The surface our binder covers is mostly beta strand, a stretch of largely hydrophobic side chains with polar and charged residues among them. It belongs to a NUDIX hydrolase from an unclassified Okeania, and the sequence may be just one domain of that protein.

Here is the target: MPGRDYRKSVNDKNNKADFKVGVDNVIFSVDTQQNRLLVLLVMREKEPFINYWSLPGTLVIQGESLEAAAYRILAEKIKVKNLYLEQLYSFGGPERDPRESIYNCRYLSVSYFALVKHQKQQDYIQFYCVI

And here is the starting design, a minibinder of 71 residues: MSLYEYFLSRRKNKRIKAEDGEYEVLAAQLIEEDGKQYLQVAAQDKDGNIVLFEFEYDEDKDTLTLVDVER

The two are predicted to dock like this:
């Protein structure tokens, strides 16, 4: 069927949601010298929201487990090895992800976390102070 | 609600008693390294100082042994 937007049709037809599934990593960095708990953010490189700071995340690719996607984020976006990731929570509320109104679909994010000692900042990484 | 606020809203208030006082647990993670299990704990005292405790966990005895503190 030429010209039809499959995503819009599926969402309207059967009253069941189609989710894009992604993973976000919440990396807590502990700064005992300045008494801060920090969270690692990266700058987005793609639309929508290019140049915004966000949690390091990705959509799950075909044939990939959630845990594998979480570790792939470390390799691709943070270039860190030897972090232990633990699944934290699933965020799937409607209208939670601003991309939902742009692409007219639902987003599910499964969060993983790590707790690390704070180290010197790299140029492509920013830390947000939570305490 | 931030992820930090969400993380805290689901916590039980957990404390560590140390010889120098009590600490409130901010975050904790059980990790495995070289076949041993360790519990890392970020905690805060009443004055706002943040400390990183590390315990070795013995799964068979269900015990924690303090092996490092970073102040």
């Amino acid at each position: 069927m030429p010209g039809r937007d499959y995503r819009k049709s599926v969402n309207d037809k059967n009253n069941k949601a189609d989710f894009k599934v992604g993973v976000d990593n919440v990396i807590f960095s502990v700064d005992t010298q300045q008494n801060r708990l920090l969270v690692l953010l990266v700058m987005r490189e793609k639309e929508p929201f290019i140049n915004y700071w966000s949690l390091p995340g990705t959509l799950v690719i075909q044939g990939e487990s959630l845990e594998a996607a979480a570790y792939r984020i470390l390799a691709e976006k943070i270039k860190v090895k030897n972090l232990y990731l633990e699944q934290l929570y699933s965020f799937g509320g409607p209208e939670r992800d601003p991309r939902e109104s742009i692409y007219n679909c639902r987003y599910l994010s499964v969060s993983y976390f790590a707790l690390v000692k704070h180290q010197k900042q790299q140029d492509y990484i920013q830390f947000y102070c939570v305490i | 609600m931030s992820l930090y606020e969400y993380f805290l809203s689901r916590r039980k208030n957990k404390r560590i008693k140390a010889e120098d006082g009590e600490y409130e647990v901010l975050a904790a993670q059980l990790i495995e390294e070289d076949g041993k299990q360790y519990l890392q704990v970020a905690a805060q005292d009443k004055d706002g100082n943040i400390v990183l405790f590390e315990f070795e966990y013995d799964e068979d005895k269900d015990t924690l042994t303090l092996v490092d503190v970073e102040r």

The binder meets the target with its first helix and several strands. Every structure you will meet, and every effect on binding, is predicted by computation rather than measured. Replacements are always in the binder, and we compare each variant with the incumbent, the best design up to that point.

## Positions 4 and 29

We begin with phenylalanine in place of Tyr4 and tyrosine in place of Gln29. Predicted affinity falls sharply. In the incumbent, helix residue Tyr4 rests on the target's Val130, while Gln29, on the second strand, hydrogen-bonds to the target backbone at Tyr84, Phe113 and Leu115. A tyrosine ring probably cannot reproduce those bonds, but the variant has no reliable bound structure, and we cannot separate the two replacements.

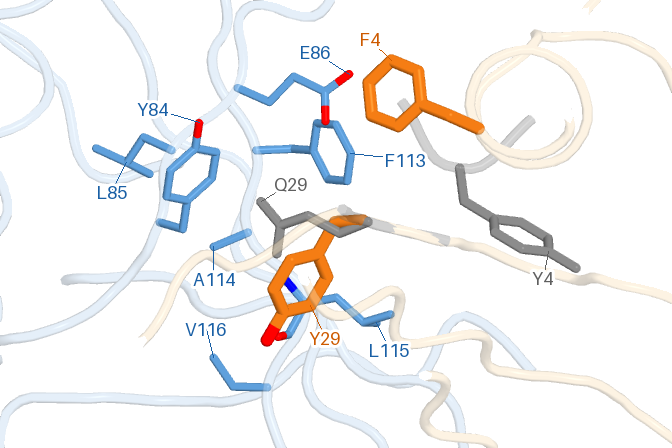
Tyrosine for Gln29 and phenylalanine for Tyr4, laid onto the earlier pose near target Tyr84, Phe113 and Leu115, with old side chains gray, new ones orange and target residues blue. Here and below, any dashes link polar atoms that lie close in one sampled model; the description keeps to bonds found in a majority of the models.

## Positions 6 and 50

Next come leucine in place of Tyr6 and aspartate in place of Ile50. This variant is far less likely to bind, by the model, and its placement is uncertain. Tyr6 lies against the target's Tyr89. Ile50, on the fourth strand, touches target Asn35 and Arg36 and makes a backbone hydrogen bond to Asn35. Aspartate is a poor strand former and gives up that nonpolar contact, though losing the ring at position 6 could also matter.

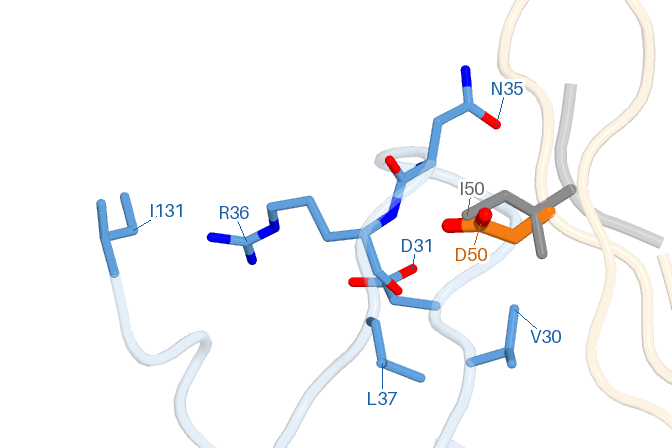
Aspartate in place of Ile50, near target Asn35 and Arg36.

## Position 29

Asparagine in place of Gln29, alone, is predicted to weaken binding. The amide survives, but on a side chain one carbon shorter. We have no dependable pose to inspect, so it is only an inference that it falls short of the target backbone that glutamine reaches.

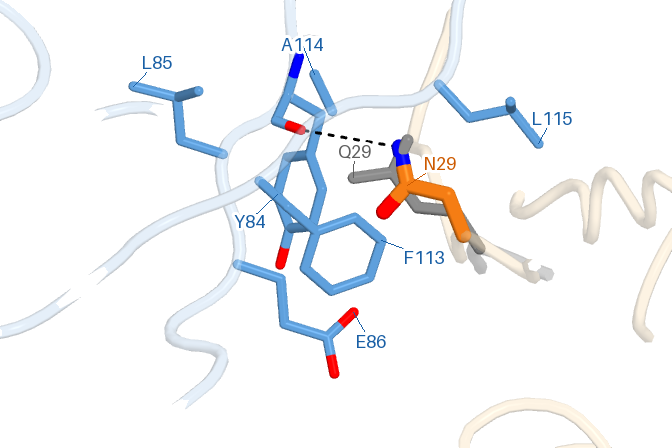
Asparagine in place of Gln29, near target Tyr84, Phe113 and Leu115.

## Positions 4 and 32

With leucine in place of Tyr4 and tyrosine in place of Glu32, predicted affinity hardly moves, and the incumbent stays. Position 4 loses its contact with target Val130, and position 32, which only grazed target Tyr84, makes no lasting contact either. The binder's Arg71 also drops its backbone hydrogen bond to target Gln33. Apparently the design can spare these interactions.

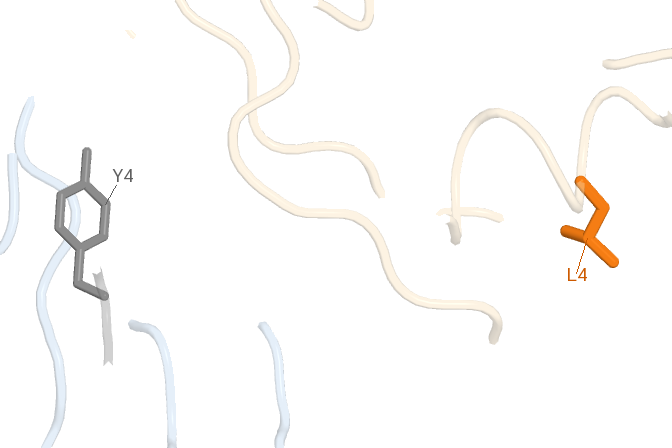
Leucine in place of Tyr4, with the old binder laid onto the new pose and no target residue close enough to draw.

## Positions 26 and 42

Now take methionine in place of Leu26 and phenylalanine in place of Ala42. The pair is computed to be strongly unfavorable. In the incumbent, Leu26 meets the target's Ile131, and Ala42, on the third strand, sits against target Val30 and Leu115. A ring may not fit where a methyl group already touches the target. With no trustworthy pose, however, methionine remains a suspect too.

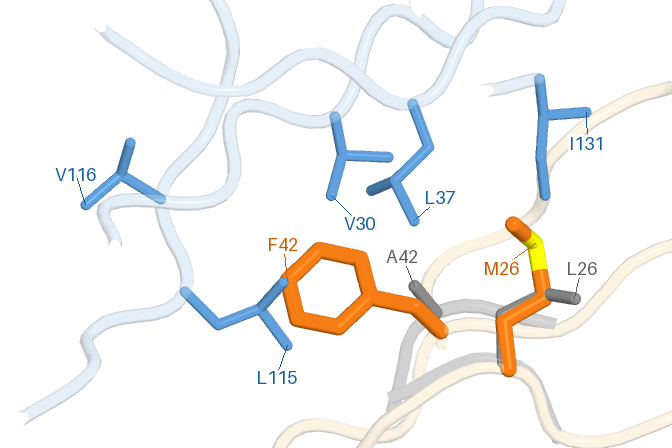
Phenylalanine for Ala42 and methionine for Leu26, laid onto the earlier pose near target Val30, Leu115 and Ile131.

## Positions 4 and 29 again

Valine in place of Tyr4, together with histidine in place of Gln29, is expected to hurt. The replacements remove both the ring on target Val130 and the amide that bonds to the target backbone. The model cannot place this variant with confidence, so we cannot say what histidine does here, or which replacement is responsible.

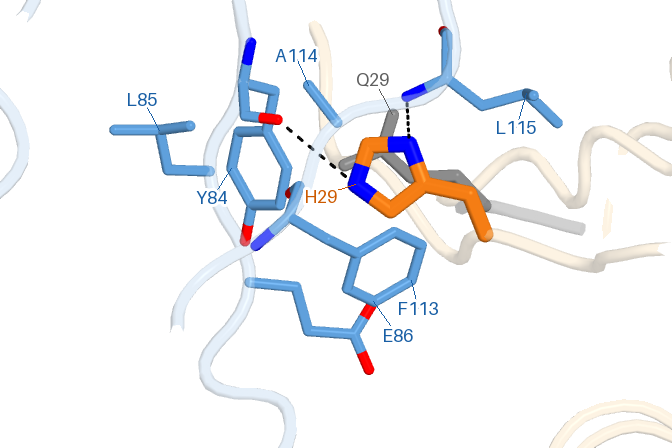
Histidine in place of Gln29, near target Tyr84, Glu86 and Phe113.

## Positions 4 and 6

Here we have proline in place of Tyr4 and arginine in place of Tyr6. Predicted affinity rises, and this variant becomes the incumbent. Where tyrosine touched target Val130, proline nestles against target Val26, Phe28 and Val39. Its compact, nonpolar ring suits such a patch, and proline is often tolerated in a helix's first turn. Arg6 gives up tyrosine's contact with target Tyr89 and only brushes Phe91, while the binder's Gln29 stops leaning on target Tyr84. The contacts point toward proline, but the gain belongs to the pair.

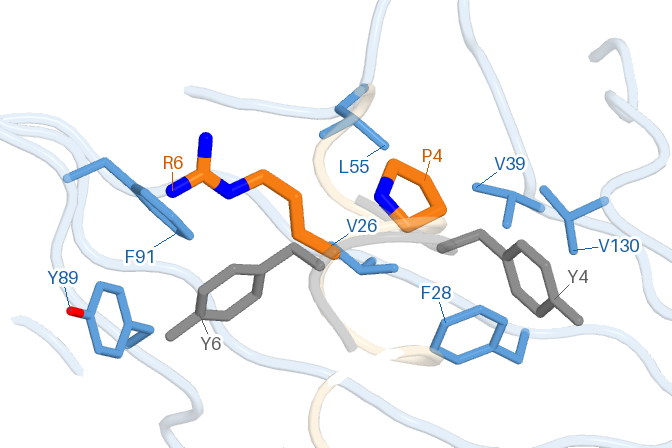
Proline for Tyr4 and arginine for Tyr6, with target Val26, Phe28, Val39, Tyr89 and Phe91.

## Position 52

Phenylalanine in place of Leu52 leaves predicted binding about where it was, so it is not kept. Leucine, on the fourth strand, touches target Lys117, and the larger ring reaches Val30, Leu115 and Val116 as well. The binder's Asp68 gains a salt bridge to Lys117. But its Ala42 loses target Leu115 and its Gln29 loses target Ala114, so gains and losses may cancel.

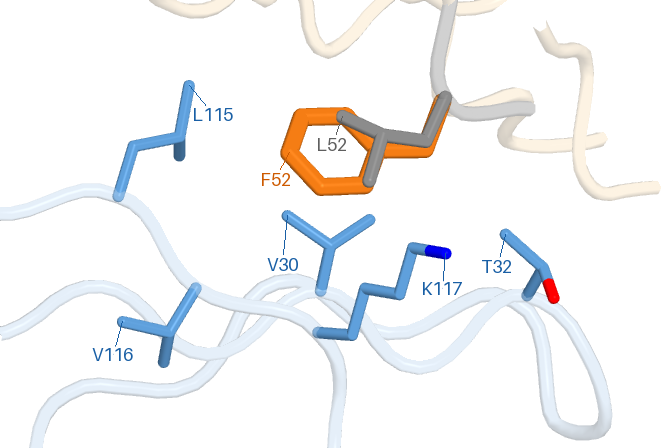
Phenylalanine in place of Leu52, with target Val30, Leu115, Val116 and Lys117.

## Position 11

Phenylalanine in place of Arg11, in the helix, is predicted to strengthen binding, and we carry it forward. Neither side chain holds a steady contact with the target, so the contacts do not explain this result. An effect within the binder itself is possible, but that is a guess.

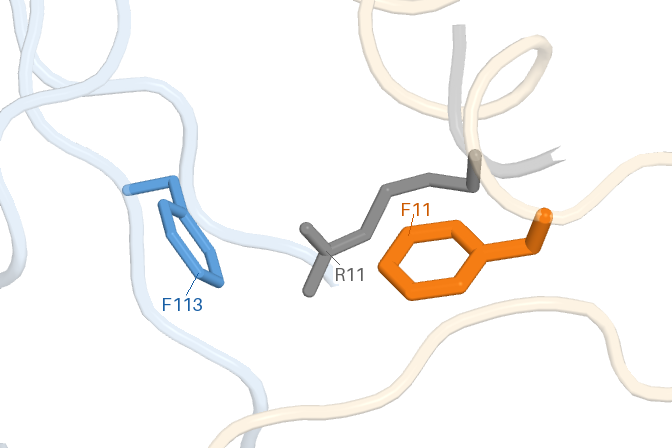
Phenylalanine in place of Arg11, with target Phe113.

## Positions 26 and 71

The next variant has methionine in place of Leu26 and phenylalanine in place of Arg71. It is less likely to bind, by the model. Yet methionine keeps target Ile131 and adds Leu37, and the binder's last residue keeps its backbone hydrogen bond to target Gln33 and adds one to Thr32. Nothing there accounts for the loss, a reminder that extra contacts need not raise predicted affinity.

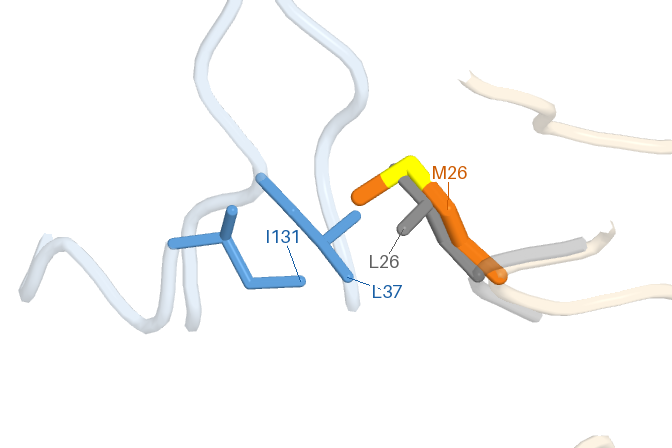
Methionine in place of Leu26, with target Leu37 and Ile131.

## Positions 50 and 71

Glutamine in place of Ile50 and threonine in place of Arg71 are expected to hurt badly. No credible pose emerges. In the incumbent both positions bond to the target through their backbones, which the new residues could in principle still do. What glutamine lacks is isoleucine's branched, nonpolar shape against target Asn35 and Arg36. That echoes the aspartate variant, although neither changes position 50 alone.

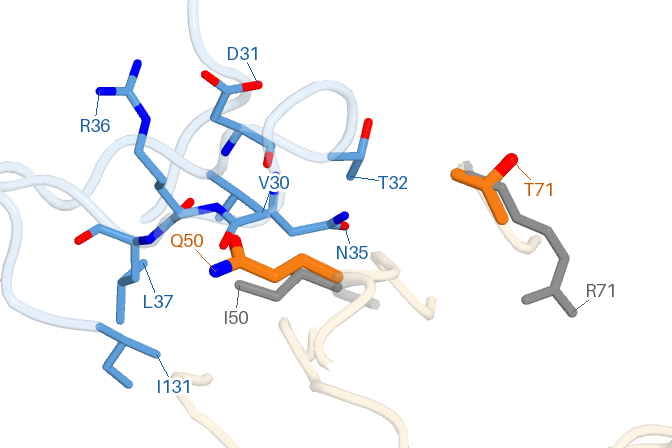
Glutamine for Ile50 and threonine for Arg71, laid onto the earlier pose near target Thr32, Asn35 and Arg36.

## Positions 26 and 28

Put tyrosine in place of Leu26 and isoleucine in place of Ala28, and predicted affinity falls steeply. Both sit on the second strand, Leu26 against target Ile131 and Ala28 just skimming target Phe113 and Leu115. Both replacements add bulk, so crowding is plausible, but the model settles on no pose that could confirm it.

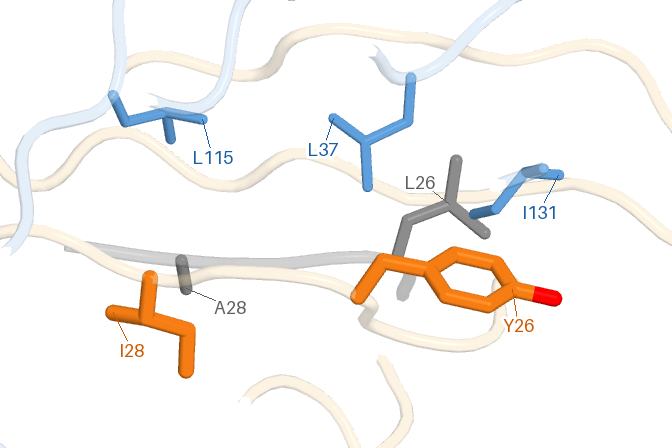
Tyrosine for Leu26 and isoleucine for Ala28, near target Leu37, Leu115 and Ile131.

## Positions 4 and 31

Arginine in place of Pro4, with alanine in place of Ile31, is predicted to weaken binding greatly. Ala31 still touches target Tyr84, as isoleucine did. Arg4, though, leaves the target's Val26, Phe28 and Val39 for Val130, where it hydrogen-bonds to the backbone, and the binder's Leu8 loses target Phe28, Leu37 and Val130. There are gains, including a salt bridge from the binder's Arg10 to target Glu86. The likely reading is that polar bonds do not repay the helix's lost hydrophobic contact, though the smaller residue at 31 may contribute.

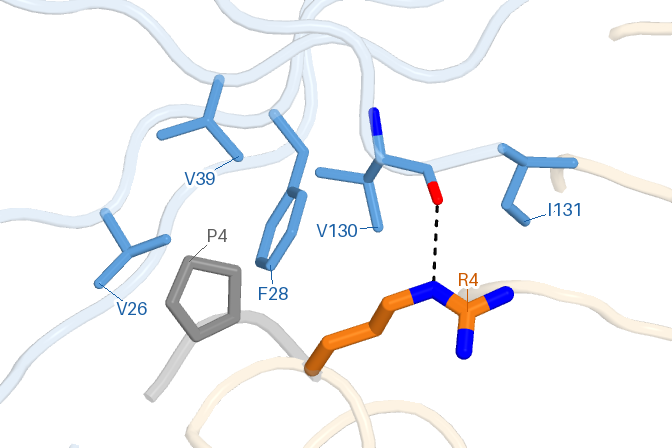
Arginine in place of Pro4, with target Val26, Phe28, Val39 and Val130.

## Positions 49 and 50

Serine in place of Asn49 and alanine in place of Ile50 are computed to be very unfavorable. Serine, like asparagine in this incumbent, is only in slight contact with target Asn35. Alanine keeps the backbone hydrogen bond and the contact with Asn35, but no longer reaches target Arg36. The binder's Ala27 and Ala42 also lose target Leu115 and Val30, respectively. This suggests that isoleucine's bulk helps seat the strands, and that the backbone bond is not enough.

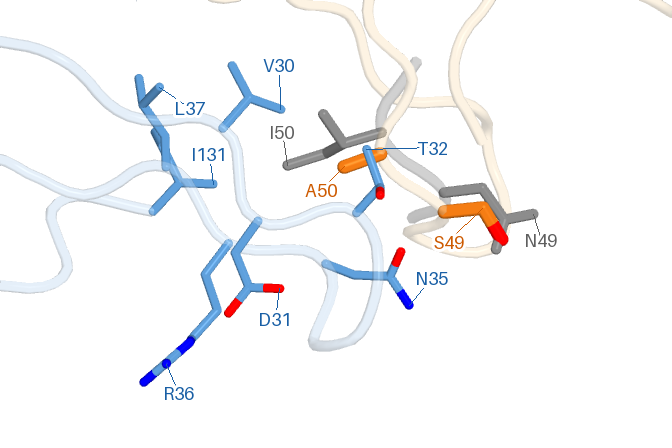
Alanine for Ile50 and serine for Asn49, with target Val30, Asn35 and Arg36.

## Positions 29 and 52

Now we combine histidine in place of Gln29 with phenylalanine in place of Leu52. The combination is expected to help, and it takes over as incumbent. Histidine trades glutamine's bonds to the target backbone for a hydrogen bond to Glu86, and its ring lies against Tyr84, Glu86, Phe113 and Leu115. Phe52 keeps target Val30 and Lys117 and adds Leu115 and Val116. The binder's Gln40 now touches target Leu115 and bonds to its backbone, and its Asn49 bonds to target Asn35.

We have seen both replacements before, histidine in a pair with lower predicted affinity and phenylalanine alone with no clear effect. They may cooperate around target Leu115, or they may depend on the helix replacements adopted since.

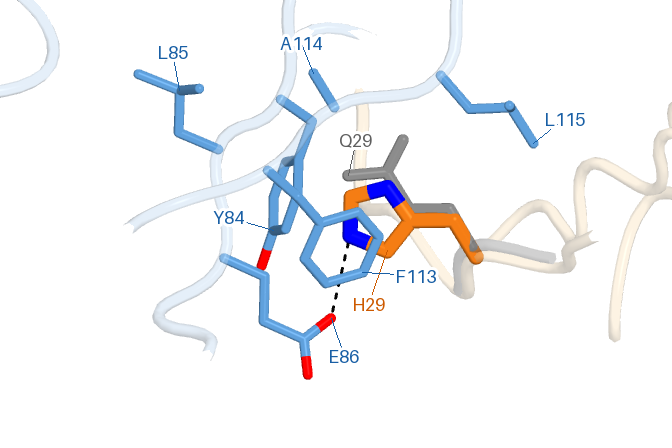
Histidine in place of Gln29, with target Tyr84, Glu86, Phe113 and Leu115.

## Positions 30 and 48

With tryptophan in place of Leu30 and histidine in place of Gly48, the binder is much less likely to bind, by the model. Old and new residues alike make only glancing contact, position 30 with target Tyr84 and Glu86, position 48 with target Asn35. The binder's His29 gains a backbone bond to target Tyr84 and a contact with Ala114, but its Gln40 lets go of target Leu115 altogether. Perhaps the larger residues disturb the binder's own sheet.

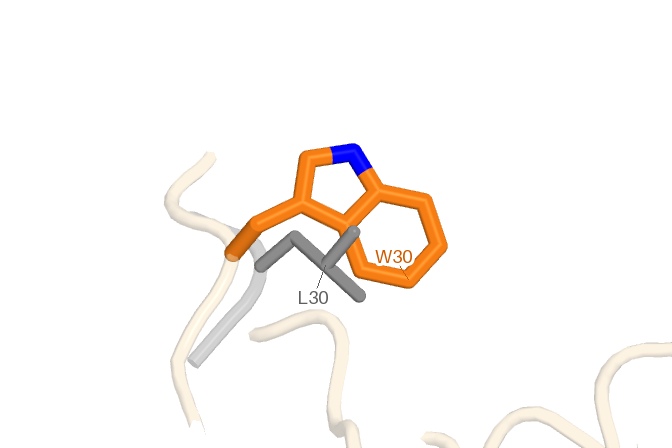
Tryptophan in place of Leu30, with no target residue close enough to draw.

## What this target wants

The best design overall carries Pro4, Arg6, Phe11, His29 and Phe52. It is far more likely to bind than the starting design, by the model, and its interface is predicted with confidence.

Its sequence is: MSLPERFLSRFKNKRIKAEDGEYEVLAAHLIEEDGKQYLQVAAQDKDGNIVFFEFEYDEDKDTLTLVDVER

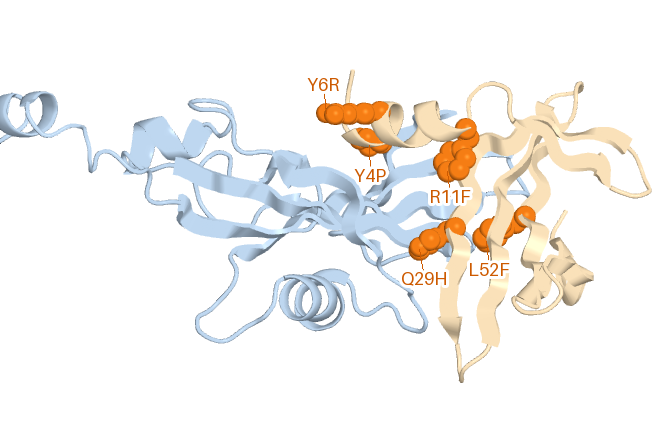
The whole final complex, with the target pale blue, the binder pale orange and side chains that differ from the start as orange spheres.

The predictions favor a nonpolar helix face, with the binder's Leu3, Pro4, Phe7 and Leu8 covering the target's hydrophobic patch around Val26, Phe28 and Leu88. Position 4 does best with a compact ring, in company with Arg6, which ends up against target Tyr89. Phenylalanine is preferred to arginine at 11, for reasons the contacts leave open.

On the strands, the predictions favor histidine at 29, bonding to target Glu86, paired with phenylalanine at 52 across target Val30 and Leu115 to Lys117. They favor keeping branched, nonpolar residues at 26 and 50, against target Ile131 and Arg36 respectively, and small ones at 28 and 42. Around these, the binder's Gln40 and Asn49 supply hydrogen bonds, and its Asp68 pairs with target Lys117.

They argue against asparagine at 29 and, less certainly because these replacements come in pairs, against arginine at 4, polar or small residues at 50, and added bulk at 26, 28, 30, 42 or 48.